Nanobody design against a Moraxellaceae phospholipid transport system transporter-binding protein

Target sequence: MSNVATLTMQNTRLHLGGVVHFDNAEKVCQDGLELLKKSPNPLIVDMQALESSSSVVIAILLRWMRAANQAQQRLCIANMPDKLRAIVRVSGLTDAFSEVD

Starting nanobody: QVQLVESGGGSVQAGGSLRLSCAASGRTSSVKRYAWFRQAPGKERENVAVISADGGLIYYAESVKGRFTISRDNAKNTVYLQMNSLKPEDTAVYYCAATRSDRGVFDGPEDIDYWGQGTQVTVSS

Predicted structure:
């Protein structure tokens, strides 16, 4: 049940996949912060493989974006799921994330 | 103590594929990350790929650009490196590595606790 989330840094993209929930969210967040140190600019977080959408994913993305901004790095999102986009909208965060193809 | 044994190396023509295996034994529950490194003649040992023990974190060096895939079979305590579209510059001794730390640098050997003996991969043109 826990630990079904994945992070893969490949081809200059950080792929976030699987299921992110409260039990694994902090580990996913910290793993991503570590991978950001080796990431390109801009970093593209690709969510094509993400199987779950909840506010905890948004919290993780915001923490990654804060860290990237502090390193003068742009963070962009690819393939944001519609369900997650809807949560972003109702949370008032529509302009917080730059989306790419 | 953890022992790592690599297999699957050999000679192949450019464009070919090889699959390396690394069987882990001993106190493997202490391992947090597995990695593959390689060392070409006259060069420093370099990281190729990393996988966390739970499979949730994967990293690839830019030099292997989507040609290699690291994976792990938890039931067999075995880590794999699938190498596709091989090039002569992939010729090296490949080492399985393991660390008990889930923090550190992915591009150097300084945080590695256990090394295998290595397996030779030779890619001819």

The site spans a strand of the target (A5 to Q10), the adjoining loops, and a helix face bearing K27, V28, D31, E34, L35 and K38. The binder's CDR2 and neighbouring framework pair with the strand through backbone hydrogen bonds, while all three CDRs reach the helix. Numbering is sequential along each chain, not by an antibody scheme. All structures and binding effects here are computed, not measured.

Step 1. F106→Y changes a CDR3 residue that rests against target E34, L35 and K38. Swapped into the starting design, our first baseline, it is predicted to impair binding. Tyrosine touches the same three residues, so the contacts do not explain the loss.

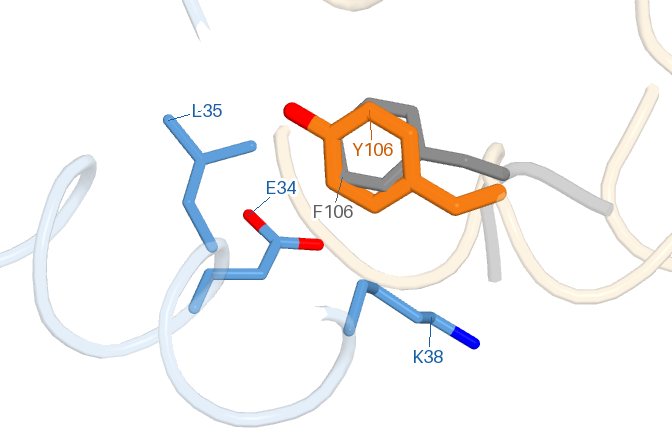
F106→Y beside target E34, L35 and K38, with the old side chain gray, the new one orange and target residues blue. The close-ups each come from a single predicted structure, whose polar contacts are dashed; the text follows the consensus of the predictions, so the two can differ.

Step 2. G56→I adds a side chain in CDR2, where glycine makes a backbone hydrogen bond with target L7. Following this change, the target is expected to be bound better than by the baseline. Isoleucine keeps the bond and also lies against target K27 and V28. The added nonpolar contact probably outweighs any repulsion from binder D54, which now sits near target D31. This design becomes the baseline.

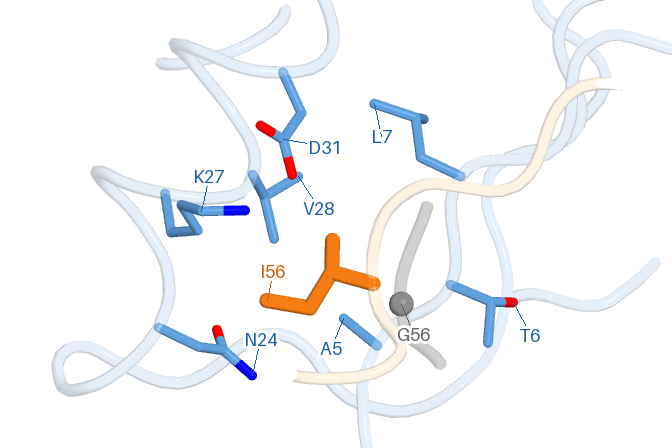
G56→I with target L7, K27 and V28.

Step 3. G55→T/L57→P alters two CDR2 residues: G55 grazes target A5 and T6, and L57 rests on target D31 and L35. For this pair, the model expects binding to fall sharply. No reliable bound arrangement emerges. Proline may distort the paired backbone, or threonine may strain the turn, but the effects cannot be separated.

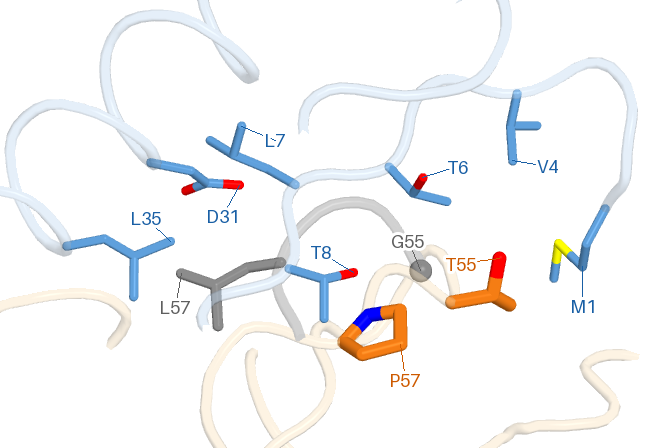
G55→T/L57→P overlaid on the baseline pose, near target T6, D31 and L35.

Step 4. I56→G/S101→Y removes the side chain touching target K27 and V28 and enlarges a CDR3 residue with no lasting target contact. Modelling suggests that the binder loses much of its affinity. Its placement becomes uncertain. Giving up the isoleucine probably hurts, but the starting design forms an interface with G56, so the tyrosine may also contribute.

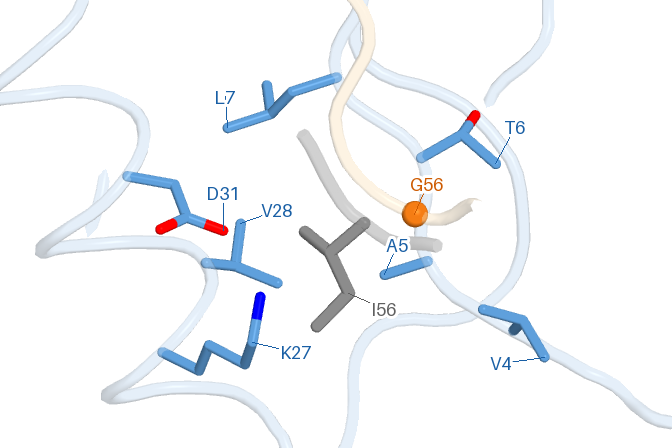
I56→G with target L7, K27 and V28.

Step 5. L57→K puts a positive charge where leucine meets target D31 and L35. Introduced into the baseline, it severely impairs predicted binding. The model finds no convincing complex, even with an acidic partner nearby, which suggests that this position needs nonpolar packing.

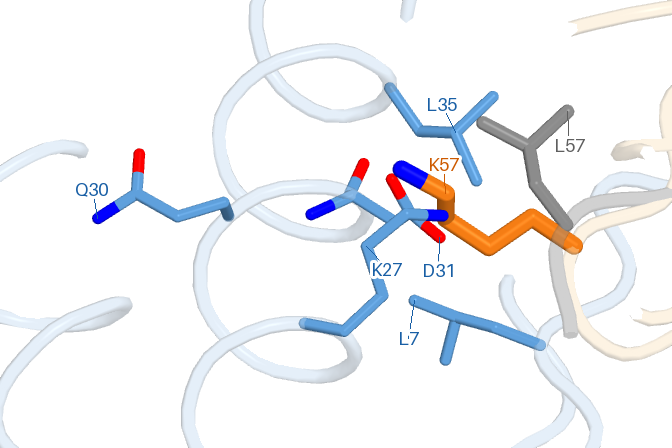
L57→K overlaid on the baseline pose, near target K27, D31 and L35.

Step 6. R33→K/S52→D changes the CDR1 arginine that forms a salt bridge with target E34 and a CDR2 serine that brushes target K27. Following these changes, the target is expected to be bound far worse, with no dependable geometry to inspect. Lysine may lack arginine's reach, or the aspartate may crowd negative charge near binder D54 and target D31.

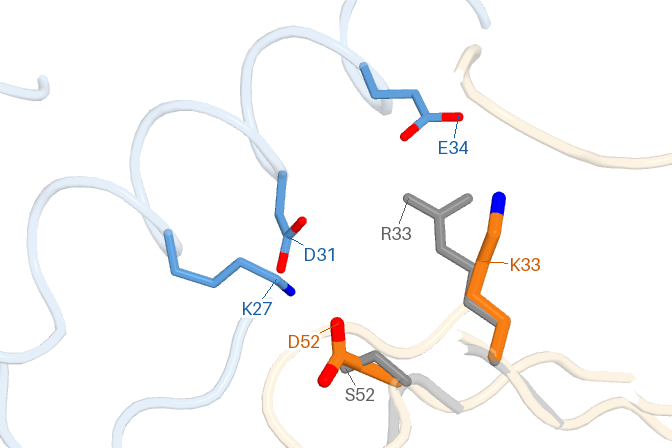
R33→K/S52→D overlaid on the baseline pose, near target K27, D31 and E34.

Step 7. S29→F/I58→Y introduces two rings. S29 in CDR1 has no persistent target contact, while I58 in CDR2 touches target T8 and pairs with the backbone of target L7 and M9. The model expects binding to rise. Y58 keeps those contacts and adds target T6, and binder E62 gains a hydrogen bond to the backbone of target T12. F29 makes no stable contact, so wider coverage of the strand is a plausible reason, though neither change is tested alone. Both enter the baseline.

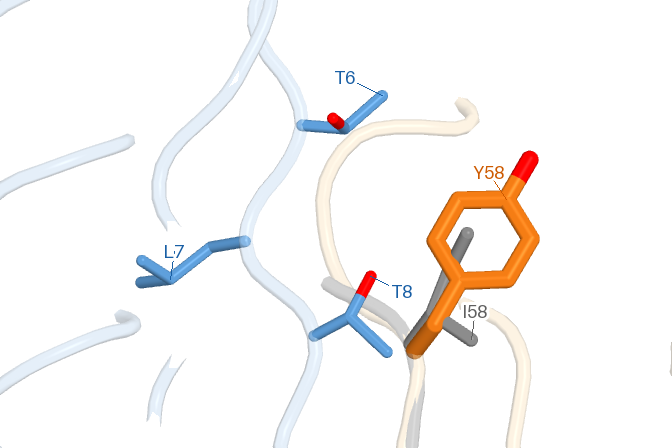
I58→Y with target T6, L7 and T8.

Step 8. Y58→I/F106→Y replaces the ring lying over target T6 and T8, along with the phenylalanine that now touches target L35 and K38 and makes a backbone hydrogen bond to the latter. Modelling suggests that the binder loses affinity. The contact with target T6 goes, as does binder E62's hydrogen bond, and Y106 no longer holds on to the target. Both changes may contribute, in keeping with steps 1 and 7.

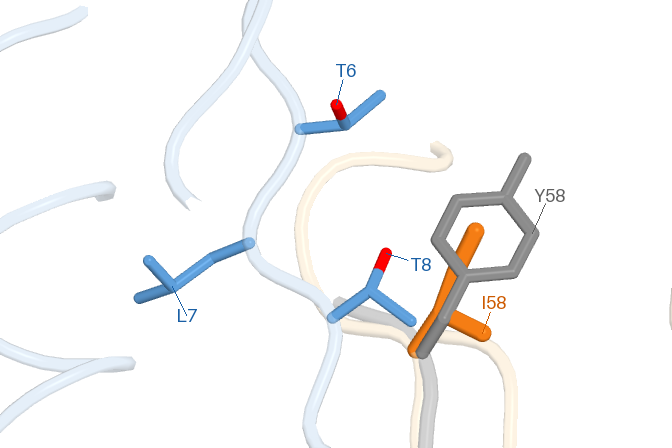
Y58→I with target T6, L7 and T8.

Step 9. D54→E lengthens the CDR2 acid that forms a salt bridge with target K27 and sits near target D31. Swapped into the baseline, it is predicted to weaken binding greatly, leaving no well-defined complex. The charge is unchanged, so the exact position of the carboxylate probably matters.

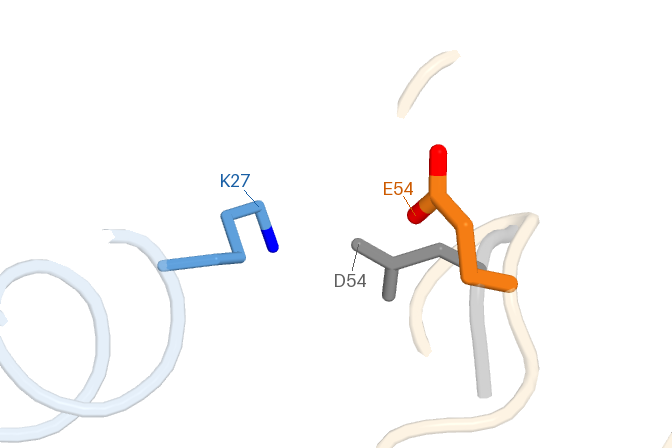
D54→E overlaid on the baseline pose, near target K27.

Step 10. L57→F puts an aromatic ring where leucine contacts target D31 and L35. Following this change, the target is expected to be bound much less well. The binder cannot be placed reliably. Being nonpolar is apparently not enough, and the ring may be too bulky for the space.

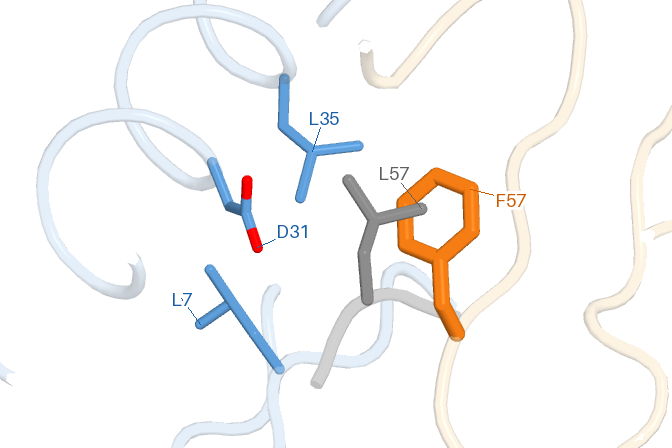
L57→F with target L7, D31 and L35.

Step 11. L57→Q/F106→R replaces two residues that touch target L35, the first also meeting target D31 and the second target K38. The model expects binding to fall steeply and gives no trustworthy arrangement. Both changes probably strip nonpolar cover from the helix, and arginine may also repel target K38.

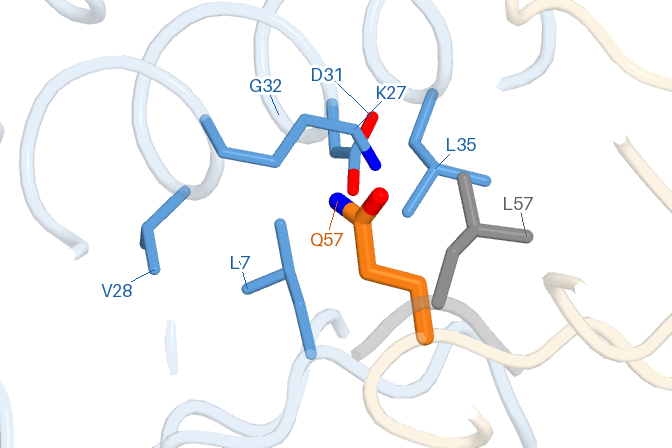
L57→Q overlaid on the baseline pose, near target L7, D31 and L35.

Step 12. Y58→W/D107→E enlarges both the ring over target T6 and T8 and the CDR3 acid that forms a salt bridge with target K38. Modelling suggests a large loss of affinity. The new contacts are unresolved, and either larger side chain could be the poor fit.

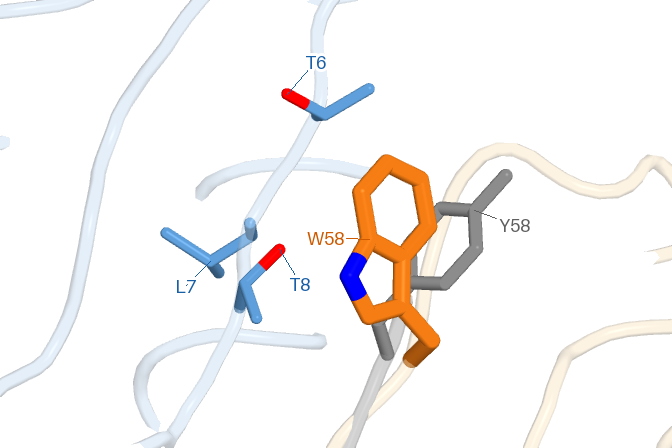
Y58→W overlaid on the baseline pose, near target T6, L7 and T8.

Step 13. Y59→F/F106→L trims a CDR2 tyrosine lying against target M9 and L35 and the phenylalanine against target L35 and K38. Placed in the baseline, the pair severely impairs predicted binding, and no clear binding mode remains. The hydroxyl of Y59, the ring of F106 or both may be needed.

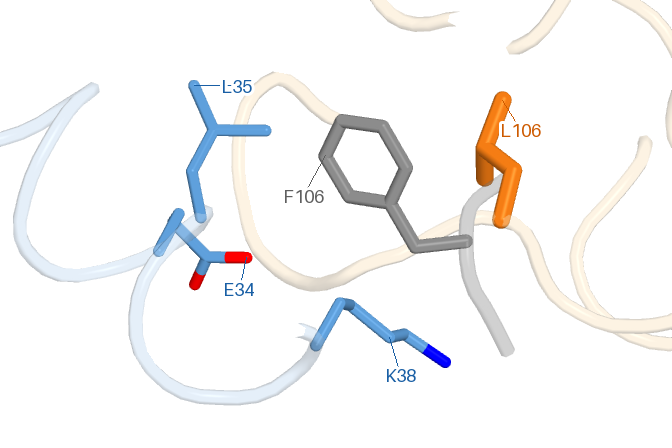
F106→L overlaid on the baseline pose, near target E34, L35 and K38.

Step 14. I56→L moves the branch point of the side chain touching target K27 and V28. Following this change, the target is expected to be bound far worse, with the binder's position in doubt. The two residues are isomers, so shape is the likely cause. Isoleucine's β-branching may also suit a backbone that pairs with target L7.

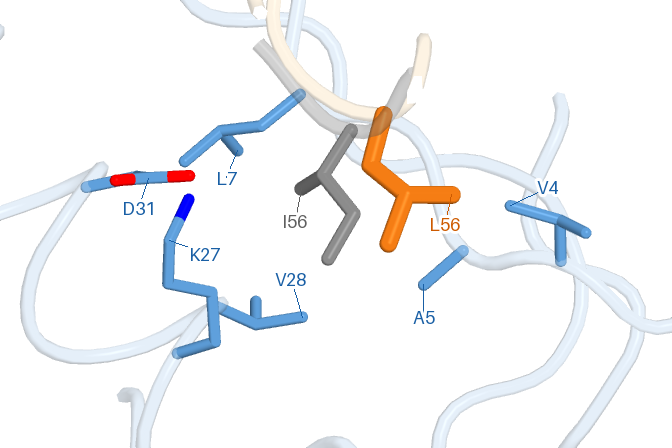
I56→L overlaid on the baseline pose, near target L7, K27 and V28.

Step 15. L57→Q, now alone, puts an amide where leucine rests on target D31 and L35. The model expects binding to drop sharply and settles on no credible complex. This change is therefore enough for a loss like that in step 11, probably because a polar group replaces nonpolar packing. The effect of arginine at binder position 106 stays unknown.

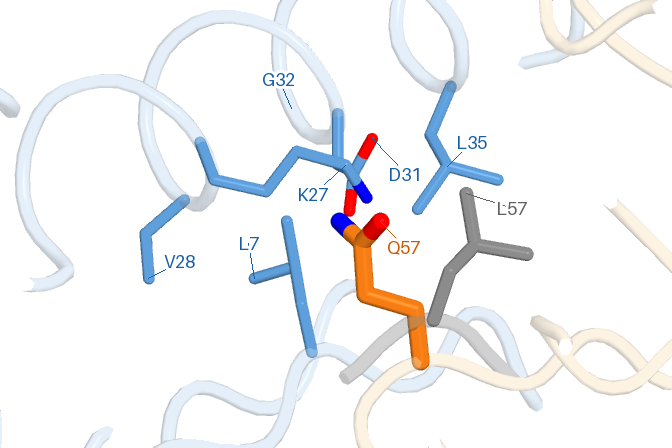
L57→Q overlaid on the baseline pose, near target V28, D31 and L35.

Step 16. D107→N neutralizes the acid paired with target K38. Modelling suggests that the binder loses most of its grip on the target, and its placement is unreliable. Asparagine is nearly the same size as aspartate, which points to the missing charge.

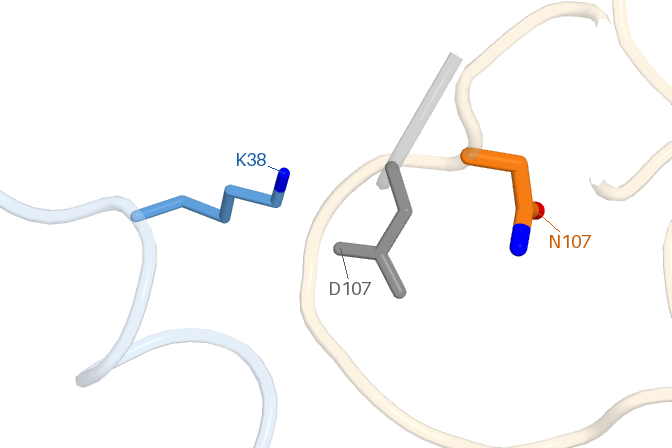
D107→N overlaid on the baseline pose, near target K38.

Step 17. I56→Q puts a longer, polar side chain where isoleucine meets target K27 and V28. Swapped into the baseline, it is predicted to impair binding heavily, with no dependable structure. Like leucine, glutamine lacks β-branching, and its amide is probably a poor partner for target V28.

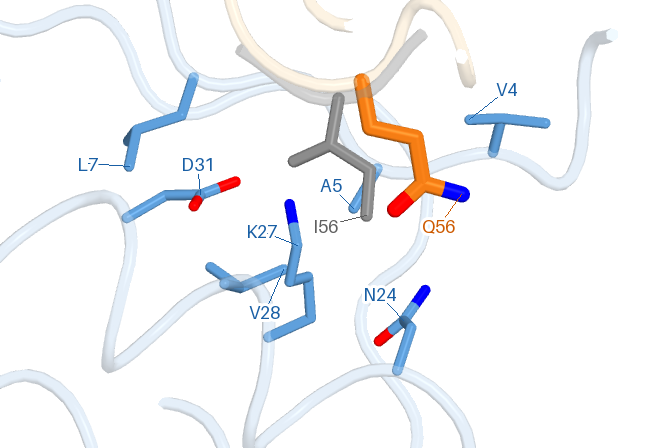
I56→Q overlaid on the baseline pose, near target L7, K27 and V28.

Step 18. D107→Y exchanges the salt-bridge partner of target K38 for a neutral ring. Following this change, the target is expected to be bound far worse than by the baseline. The contacts cannot be read with confidence, but the lost charge is again a likely cause, perhaps compounded by bulk.

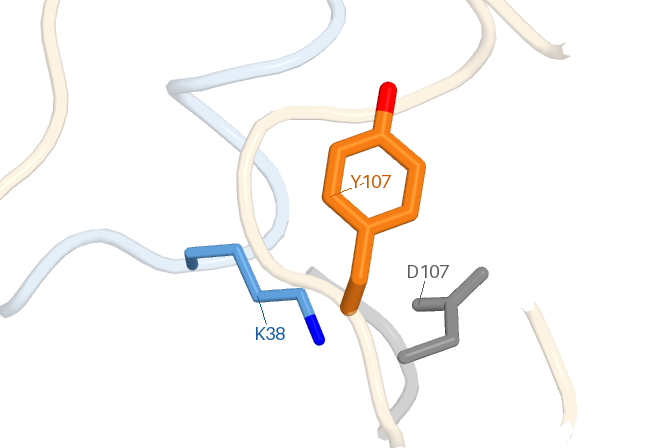
D107→Y overlaid on the baseline pose, near target K38.

The best design comes from step 7 and carries S29→F/G56→I/I58→Y. It is predicted to bind far better than the starting nanobody, with moderate confidence in the modelled interface.

Final nanobody: QVQLVESGGGSVQAGGSLRLSCAASGRTFSVKRYAWFRQAPGKERENVAVISADGILYYYAESVKGRFTISRDNAKNTVYLQMNSLKPEDTAVYYCAATRSDRGVFDGPEDIDYWGQGTQVTVSS

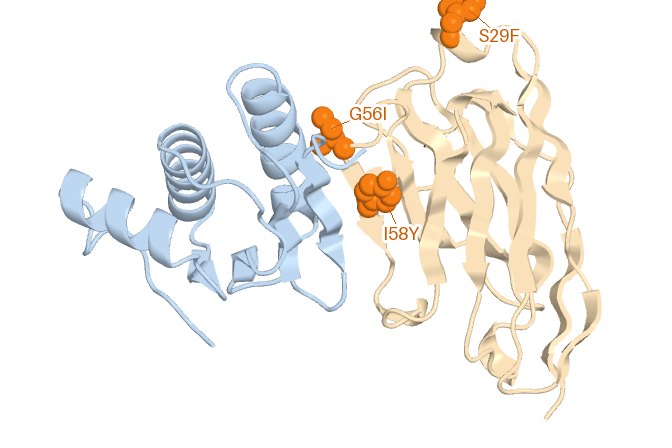
The final complex, with the target pale blue, the binder pale orange and the side chains that differ from the start as orange spheres.

The predictions favor a binder that pairs with target L7 and M9 through the backbone at positions 56, 58 and 60, and adds side-chain packing around those bonds. Isoleucine is preferred at 56, against target K27 and V28. Tyrosine at 58 covers target T6 and T8, though its benefit is seen only together with F29. Binder L57, Y59 and F106 gather around target L35, flanked by salt bridges from binder D54 to target K27, D107 to target K38, and R33 to target D31 (E34 at the start).

The predictions disfavor charged, polar or aromatic replacements for L57, leucine or glutamine at 56, tyrosine at 106, a longer acid at 54 and a neutral residue at 107. Even conservative swaps can be costly in these models, so the favored course is to keep the shape and charge of the helix contacts and add packing where the backbone is already paired.